Researcher: The target is a TusA family sulfurtransferase protein from Chlorobium.

Target sequence: MKTLRRLFLANHDIAYTLDVQGISCPANAVRVKAAVGELKDGELLEVLVDEGEAVLRVARTLKDSGYRIVKVEPREQGLSVIVSKK

Starting nanobody, numbered sequentially along the chain: QVQLQESGGGLVQAGGSLRLSCAASERTLSYYNMGWFRQAPGREREFLAQITRSGSSAYYAESVKDRTTISRDNAKNTVYLEMNNLNADDTGIYFCAAGDYIRRGKADSFKYWGQGTQVTVSS

Co-folded model of the target and the binder:
Amino acid sequence: MKTLRRLFLANHDIAYTLDVQGISCPANAVRVKAAVGELKDGELLEVLVDEGEAVLRVARTLKDSGYRIVKVEPREQGLSVIVSKK
Amino acid sequence: QVQLQESGGGLVQAGGSLRLSCAASERTLSYYNMGWFRQAPGREREFLAQITRSGSSAYYAESVKDRTTISRDNAKNTVYLEMNNLNADDTGIYFCAAGDYIRRGKADSFKYWGQGTQVTVSS
């Protein structure tokens, strides 16, 4: 049985939204790393981040820390990166 | 420390609209996620809406999302709540709140609170 399937069905599964738009590297990645450290099993974090260097740094930080990027969506400005624990 | 001040409350006819403002004069709000809650006498505070620090994302309580808009103008250091089609159940004290790092819809994750502004909906 895939417990994660039940958790990914709607936006209301997002426990937090962390907005790092307009925050330069590396401070944006530091904030993201702190936020994912608070994440519990079954929770999703939404990270709002600028395109370009910022999202690449954030994505690398998440992968190096062992967190899973579930989804990346464009927004009016920047990107929404949805993150879970492994 | 953040001191928040709500304004725009008062008496409104049923079917009308409210427009509330929340400002801080001593500290920029652009660092904070902002939310609006309300409380009727004898009831717990009810989440209405929240908006991210940049203003790019908002989240609403299901019961009011059809008729409610949260917005912010960081240049004016102000957060707004608009709610349409009011009824008697909307009577209560409306609070704005600020937090660095908040769980969606959870009052205890908001660190700073305004004094509240009374909204009374007449039938």
């Amino acid at each position: 049985m895939k417990t994660l399937r039940r958790l990914f069905l709607a936006n209301h599964d997002i426990a937090y939204t962390l907005d790092v738009q307009g925050i330069s590297c590396p401070a944006n990645a530091v904030r993201v790393k702190a936020a994912v450290g608070e994440l519990k099993d079954g929770e999703l974090l939404e990270v709002l981040v600028d395109e370009g260097e910022a999202v690449l740094r954030v994505a690398r930080t998440l992968k190096d820390s062992g967190y899973r990027i579930v989804k990346v969506e464009p927004r009016e400005q920047g990107l929404s990166v949805i993150v879970s624990k492994k | 420390q953040v001191q928040l001040q709500e304004s725009g409350g008062g008496l409104v006819q049923a079917g009308g609209s409210l427009r509330l403002s929340c400002a801080a004069s001593e500290r920029t709000l652009s660092y904070y996620n902002m939310g609006w809650f309300r409380q009727a006498p004898g009831r717990e505070r009810e989440f209405l809406a929240q908006i991210t620090r940049s203003g790019s994302s908002a989240y609403y309580a299901e019961s009011v999302k059809d008729r409610t808009t949260i917005s912010r103008d960081n240049a004016k250091n102000t957060v707004y709540l608009e709610m349409n089609n009011l009824n008697a159940d909307d009577t209560g004290i409306y609070f704005c709140a600020a937090g660095d790092y908040i769980r969606r819809g959870k009052a205890d994750s908001f660190k700073y609170w305004g004094q509240g502004t009374q909204v009374t909906v007449s039938s």

Modeller: All structures and outcomes here are computed predictions, not measurements.

Researcher: The first candidate is T52S. In the binder's CDR2, T52 rests against the target's T17 and D19 and hydrogen-bonds to D19. What does the change do to affinity?

Modeller: Predicted affinity stays about the same. Serine keeps both interactions with D19 but loses the contact with T17, suggesting that threonine's methyl group adds little. We stay with the starting design.

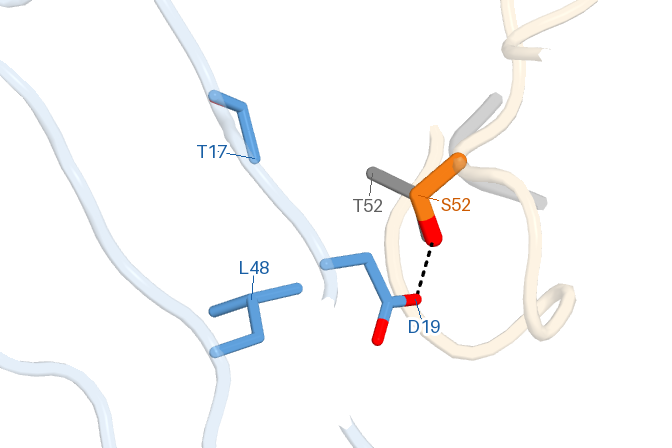
T52S beside target T17, D19 and L48, with the old side chain gray, the new one orange and target residues blue. Each close-up shows one of several predicted models, with close polar atoms joined by dashes; the discussion ignores those that don't recur across predictions.

Researcher: Next door, the binder's R53 lies against target D19 and I23 and hydrogen-bonds to the backbone of D19 and Q21. Should R53A be avoided?

Modeller: Yes, predicted binding drops, so R53 stays. No reliable pose emerges, but alanine presumably cannot replace either arginine's long packing surface or its hydrogen-bond donors.

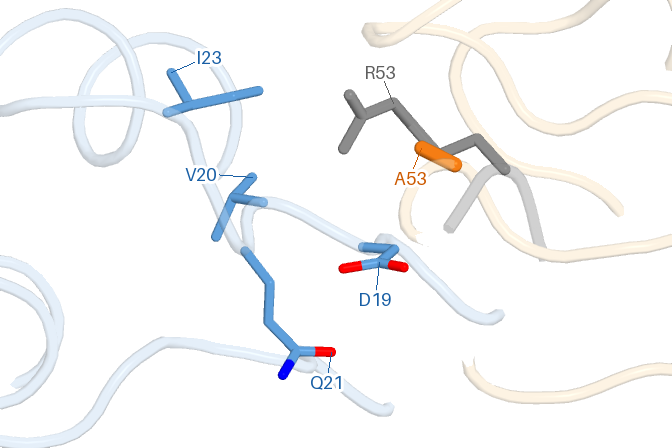
R53A with target D19, V20, Q21 and I23.

Researcher: In CDR3, R103 packs against and hydrogen-bonds to target Y16, and forms a salt bridge with E43, though it sits near the like-charged K40. Would R103I bind more strongly or more weakly?

Modeller: More weakly, the prediction says, and the binder's placement becomes uncertain. Isoleucine would remove any repulsion from K40, but the hydrogen bond and salt bridge are probably worth more. We keep R103.

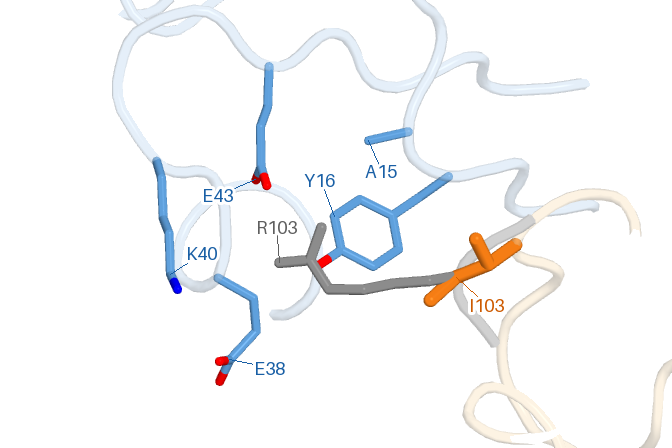
R103I with target A15, Y16, E38, K40 and E43.

Researcher: The binder's R104 hydrogen-bonds to target T17 and the N11 backbone, packs against I14, pairs backbone to backbone with A15, and makes a salt bridge with E46. Should R104V go into affinity maturation?

Modeller: No, it is predicted to undermine binding. There is no dependable pose to inspect, though a short, nonpolar valine could make none of arginine's polar side-chain contacts.

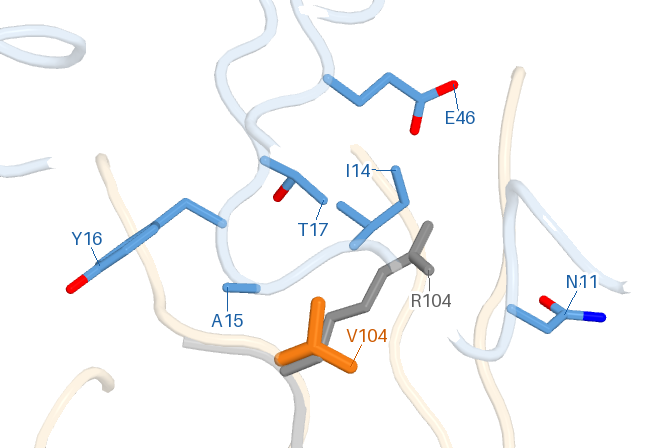
R104V with target N11, I14, A15, Y16, T17 and E46.

Researcher: Back in CDR2, S54 hydrogen-bonds to target D19 and Q21, and its backbone also bonds to D19. How does S54T affect affinity?

Modeller: It raises predicted affinity, making this the best design so far. Threonine preserves those bonds and adds packing against D19, probably through its extra methyl group. The gain comes even though the binder's R104 loses its salt bridge with target E46.

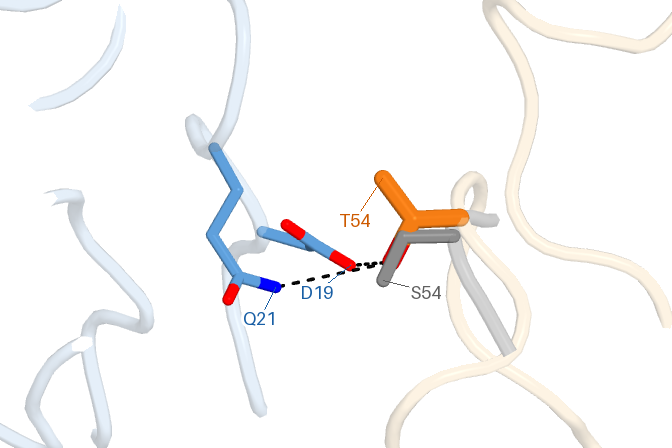
S54T with target D19 and Q21.

Researcher: That threonine now both packs against target D19 and bonds to D19 and Q21. Should we avoid T54L?

Modeller: Yes, modelled binding falls, and no convincing pose is found. Leucine is bulkier and has no hydroxyl, so I infer that this polar spot suits a small hydrogen-bonding side chain. T54 is retained.

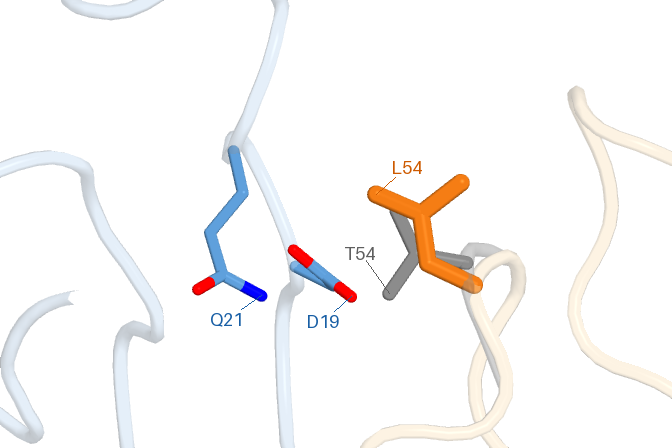
T54L with target D19 and Q21.

Researcher: In CDR1, N33 only grazes target T17. Would N33E make a stronger or a weaker candidate?

Modeller: Stronger, by prediction, and it becomes the best design so far. Glutamate merely brushes target T17 and L18. Elsewhere, the binder's R104 regains its salt bridge with E46, while T54 loses its bond to Q21. The effect may be indirect, since glutamate's own contacts don't explain it.

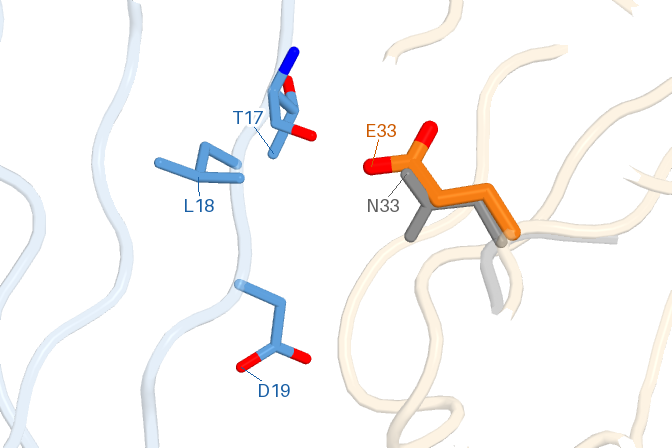
N33E with target T17, L18 and D19.

Researcher: The binder's R104 now contacts target I14, A15, T17 and E46. Does R104N belong in the maturation round?

Modeller: No, binding is expected to suffer, so arginine stays. Asparagine keeps the backbone pairing with A15 and bonds to the I14 backbone, but loses the I14 packing, the T17 bond and the E46 salt bridge. Polarity without arginine's reach and charge seems insufficient.

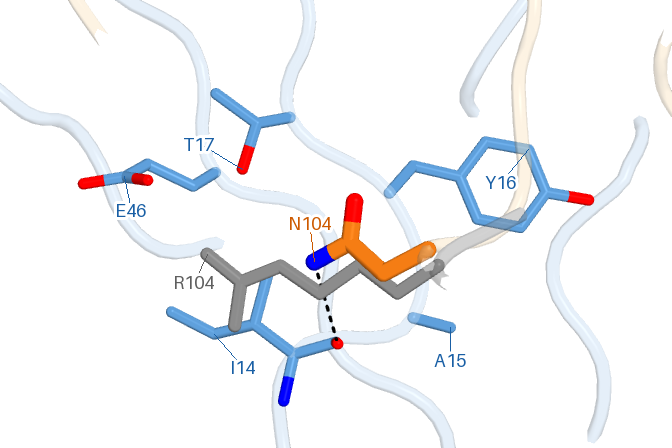
R104N with target I14, A15, Y16, T17 and E46.

Researcher: The binder's E33 lightly touches target T17 and L18, while R53 packs against D19 and I23 and bonds to the D19 and Q21 backbone. What does E33I+R53K do to affinity?

Modeller: It sharply reduces predicted affinity and leaves no trustworthy pose, so neither change is kept. Lysine retains the charge but lacks arginine's broad hydrogen-bonding head, while isoleucine replaces a favorable glutamate. Either or both could be responsible.

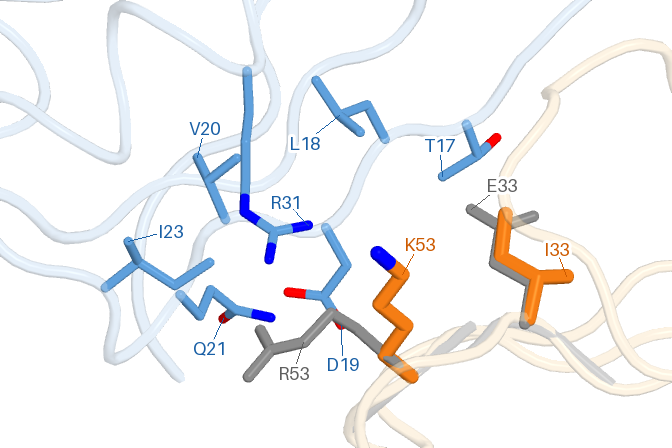
E33I+R53K laid onto the earlier design's pose, with target T17 to Q21, I23 and R31.

Researcher: In CDR2, S56 hydrogen-bonds to target D19 and Q21, and through its backbone to R75. Is S56E one to avoid?

Modeller: Yes, predicted binding drops steeply, and we discard it. Glutamate keeps the backbone bond and even forms a salt bridge with R75, but the bonds to D19 and Q21 disappear. A larger, negative side chain near the acidic D19 probably costs more than the salt bridge returns.

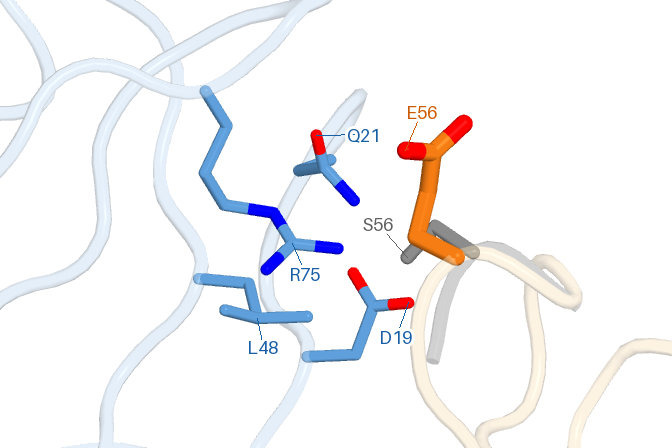
S56E with target D19, Q21, L48 and R75.

Researcher: In CDR3, Y101 currently lies against target L18 and A35. Would Y101E be stronger or weaker?

Modeller: Much weaker in the prediction, with no well-defined pose, so it is set aside. Glutamate would put a charge against nonpolar side chains and near the target's acidic E38, and both are likely to be unfavorable.

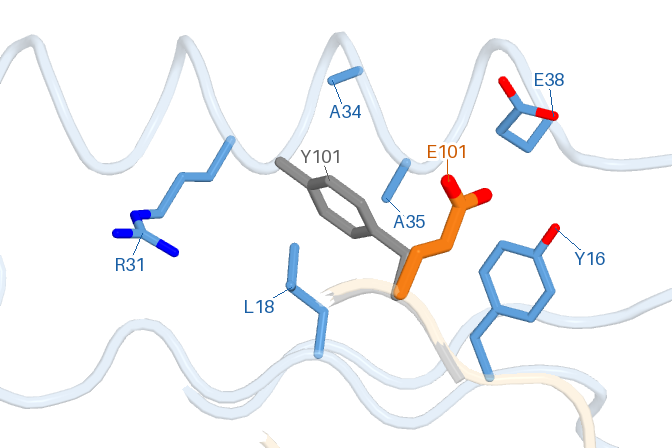
Y101E laid onto the earlier design's pose, with target Y16, L18, R31, A34, A35 and E38.

Researcher: The binder's R104 still packs against target I14, bonds to A15 and T17, and pairs with E46. Should R104Y go forward for maturation?

Modeller: No, it weakens modelled binding. Tyrosine packs against I14, A15 and Y16 and keeps the A15 and T17 bonds, but loses the salt bridge. The pose shifts: binder T54 and S57 bond to target Q21 and R5 respectively, while binder R53 nears the like-charged R31. Extra packing apparently cannot make up for losing arginine.

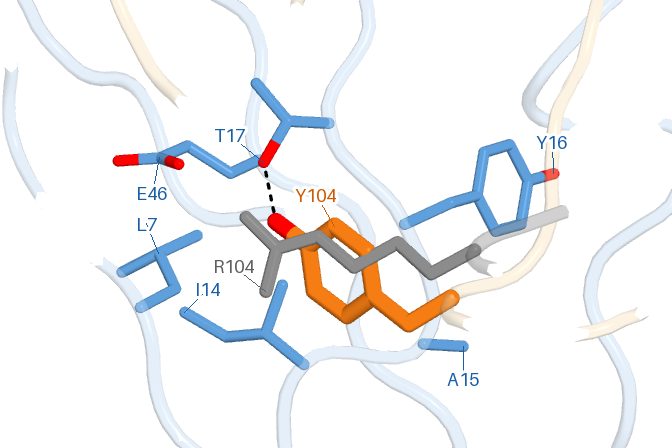
R104Y with target L7, I14, A15, Y16, T17 and E46.

Researcher: Starting from those same arginine contacts, what does R104I do to affinity?

Modeller: It lowers predicted affinity, so R104 remains. Isoleucine holds on to target I14 and the A15 backbone, but not T17 or E46. The binder shifts, gaining bonds to Q21 and R75 while losing other contacts with T17, D19 and E38. Arginine may help set the position of the whole interface.

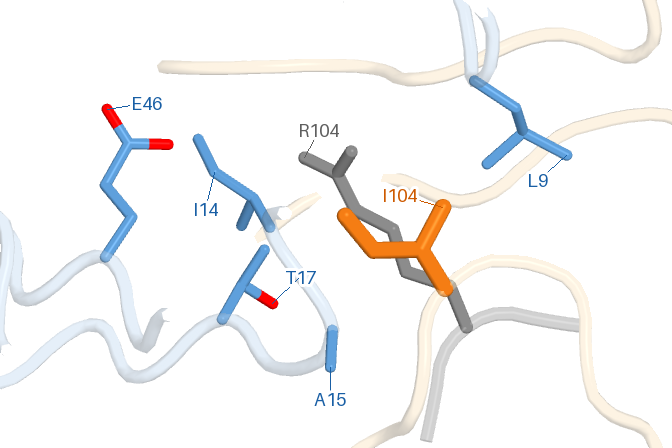
R104I with target L9, I14, A15, T17 and E46.

Researcher: The binder's S56 still bonds to target D19 and Q21, with its backbone bonded to R75. Should S56A be avoided?

Modeller: No, it boosts predicted binding and gives the best design so far. Alanine keeps only the R75 backbone bond. The binder's T54 recovers its bond to Q21, while R104 loses the E46 salt bridge. Together with the glutamate result, this suggests that small size matters more here than a hydroxyl.

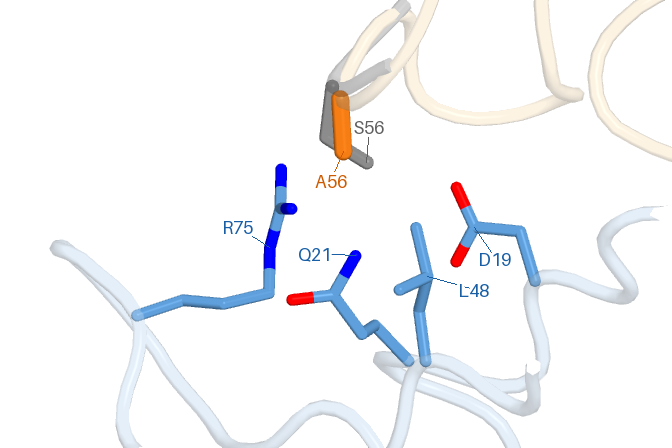
S56A with target D19, Q21, L48 and R75.

Researcher: Without that salt bridge, the binder's R104 packs against target I14 and A15 and bonds to T17 and the A15 backbone. Would R104N be stronger or weaker in this setting?

Modeller: Weaker again, as predicted here, so we keep arginine. Asparagine maintains the A15 contacts and bonds to the I14 backbone, but gives up the I14 packing and the T17 bond. Arginine's advantage therefore seems to extend beyond the salt bridge.

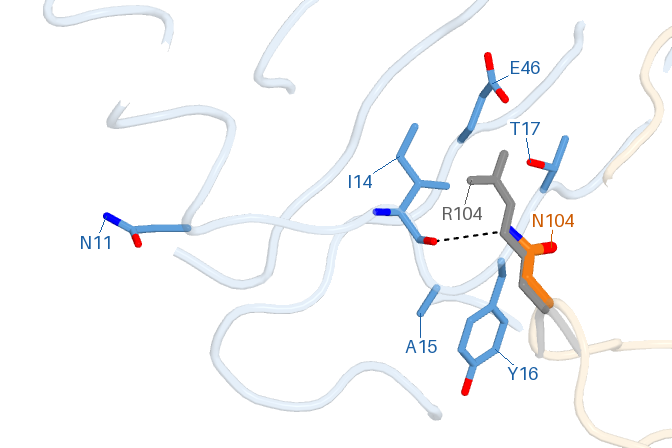
R104N with target N11, I14, A15, Y16, T17 and E46.

Researcher: The binder's Y101 now rests on target L18, A34 and A35, while D108, also in CDR3, has no consistent target contact. Should Y101L+D108E go into maturation?

Modeller: Yes, the pair improves predicted binding and becomes the best design so far. Leucine packs against target Y16, A35 and E38, and E108 makes no lasting contact. Binder R53 also ends up near the like-charged R31. Leucine may fit this partly nonpolar surface better, but neither change appears alone, so the credit can't be assigned.

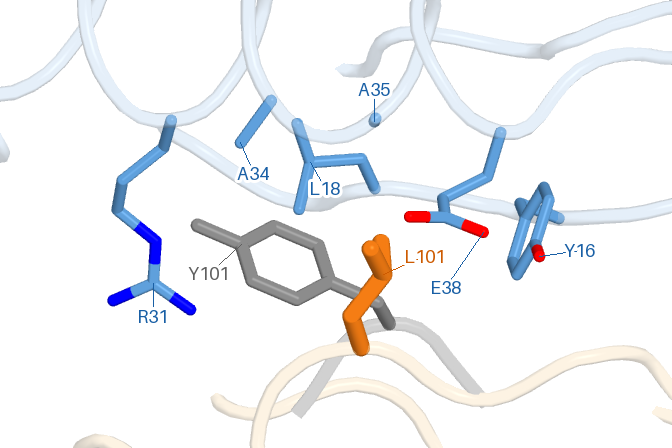
Y101L with target Y16, L18, R31, A34, A35 and E38.

Researcher: The binder's T52 still packs against target T17 and D19 and hydrogen-bonds to D19. What does T52I do to affinity?

Modeller: It greatly reduces predicted affinity, so T52 stays. Isoleucine preserves the packing but cannot bond to D19. The bonds from binder T54 to Q21 and from R104 to T17 also vanish. Since serine is tolerated, a small side chain with a hydroxyl seems to be the requirement.

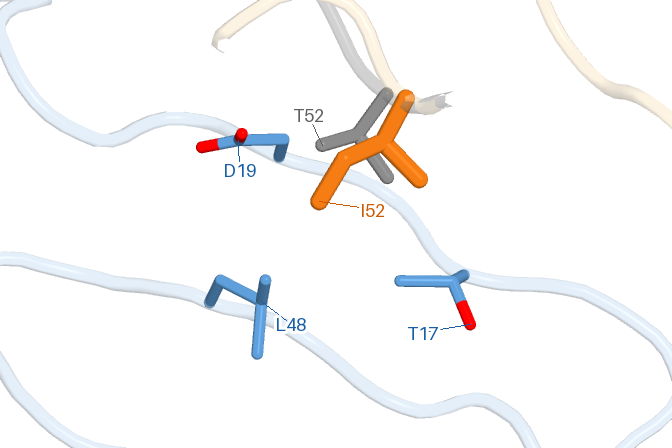
T52I with target T17, D19 and L48.

Researcher: Which design is best overall?

Modeller: The one carrying N33E+S54T+S56A+Y101L+D108E. It is predicted to bind far better than the start, with a confidently modelled interface.

Final sequence: QVQLQESGGGLVQAGGSLRLSCAASERTLSYYEMGWFRQAPGREREFLAQITRTGASAYYAESVKDRTTISRDNAKNTVYLEMNNLNADDTGIYFCAAGDLIRRGKAESFKYWGQGTQVTVSS

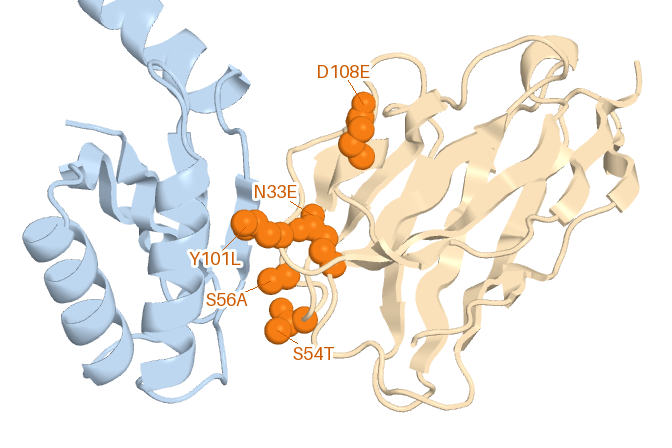
The final complex, with the target pale blue, the binder pale orange and side chains that differ from the start as orange spheres.

Researcher: What does this target want from a binder?

Modeller: The predictions favor a CDR2 built around target D19 and Q21. That means threonine or serine at binder position 52, threonine at 54, and arginine at 53, which forms a salt bridge with D19 in the final model. Position 56 does best with a small alanine, its backbone bonded to target R75.

In CDR3, they favor an uncharged packing residue at 101, against the target helix bearing A35 and E38. Leucine serves best, though only seen alongside E108. Arginine is preferred at 103, for target Y16 and E43, and at 104, for I14, A15 and T17. Glutamate at CDR1 position 33 also helps, for unclear reasons.

They argue against replacing those three arginines, putting bulky nonpolar residues at 52 or 54, or placing glutamate at 56 or 101, even when, as at 56, it gains a salt bridge.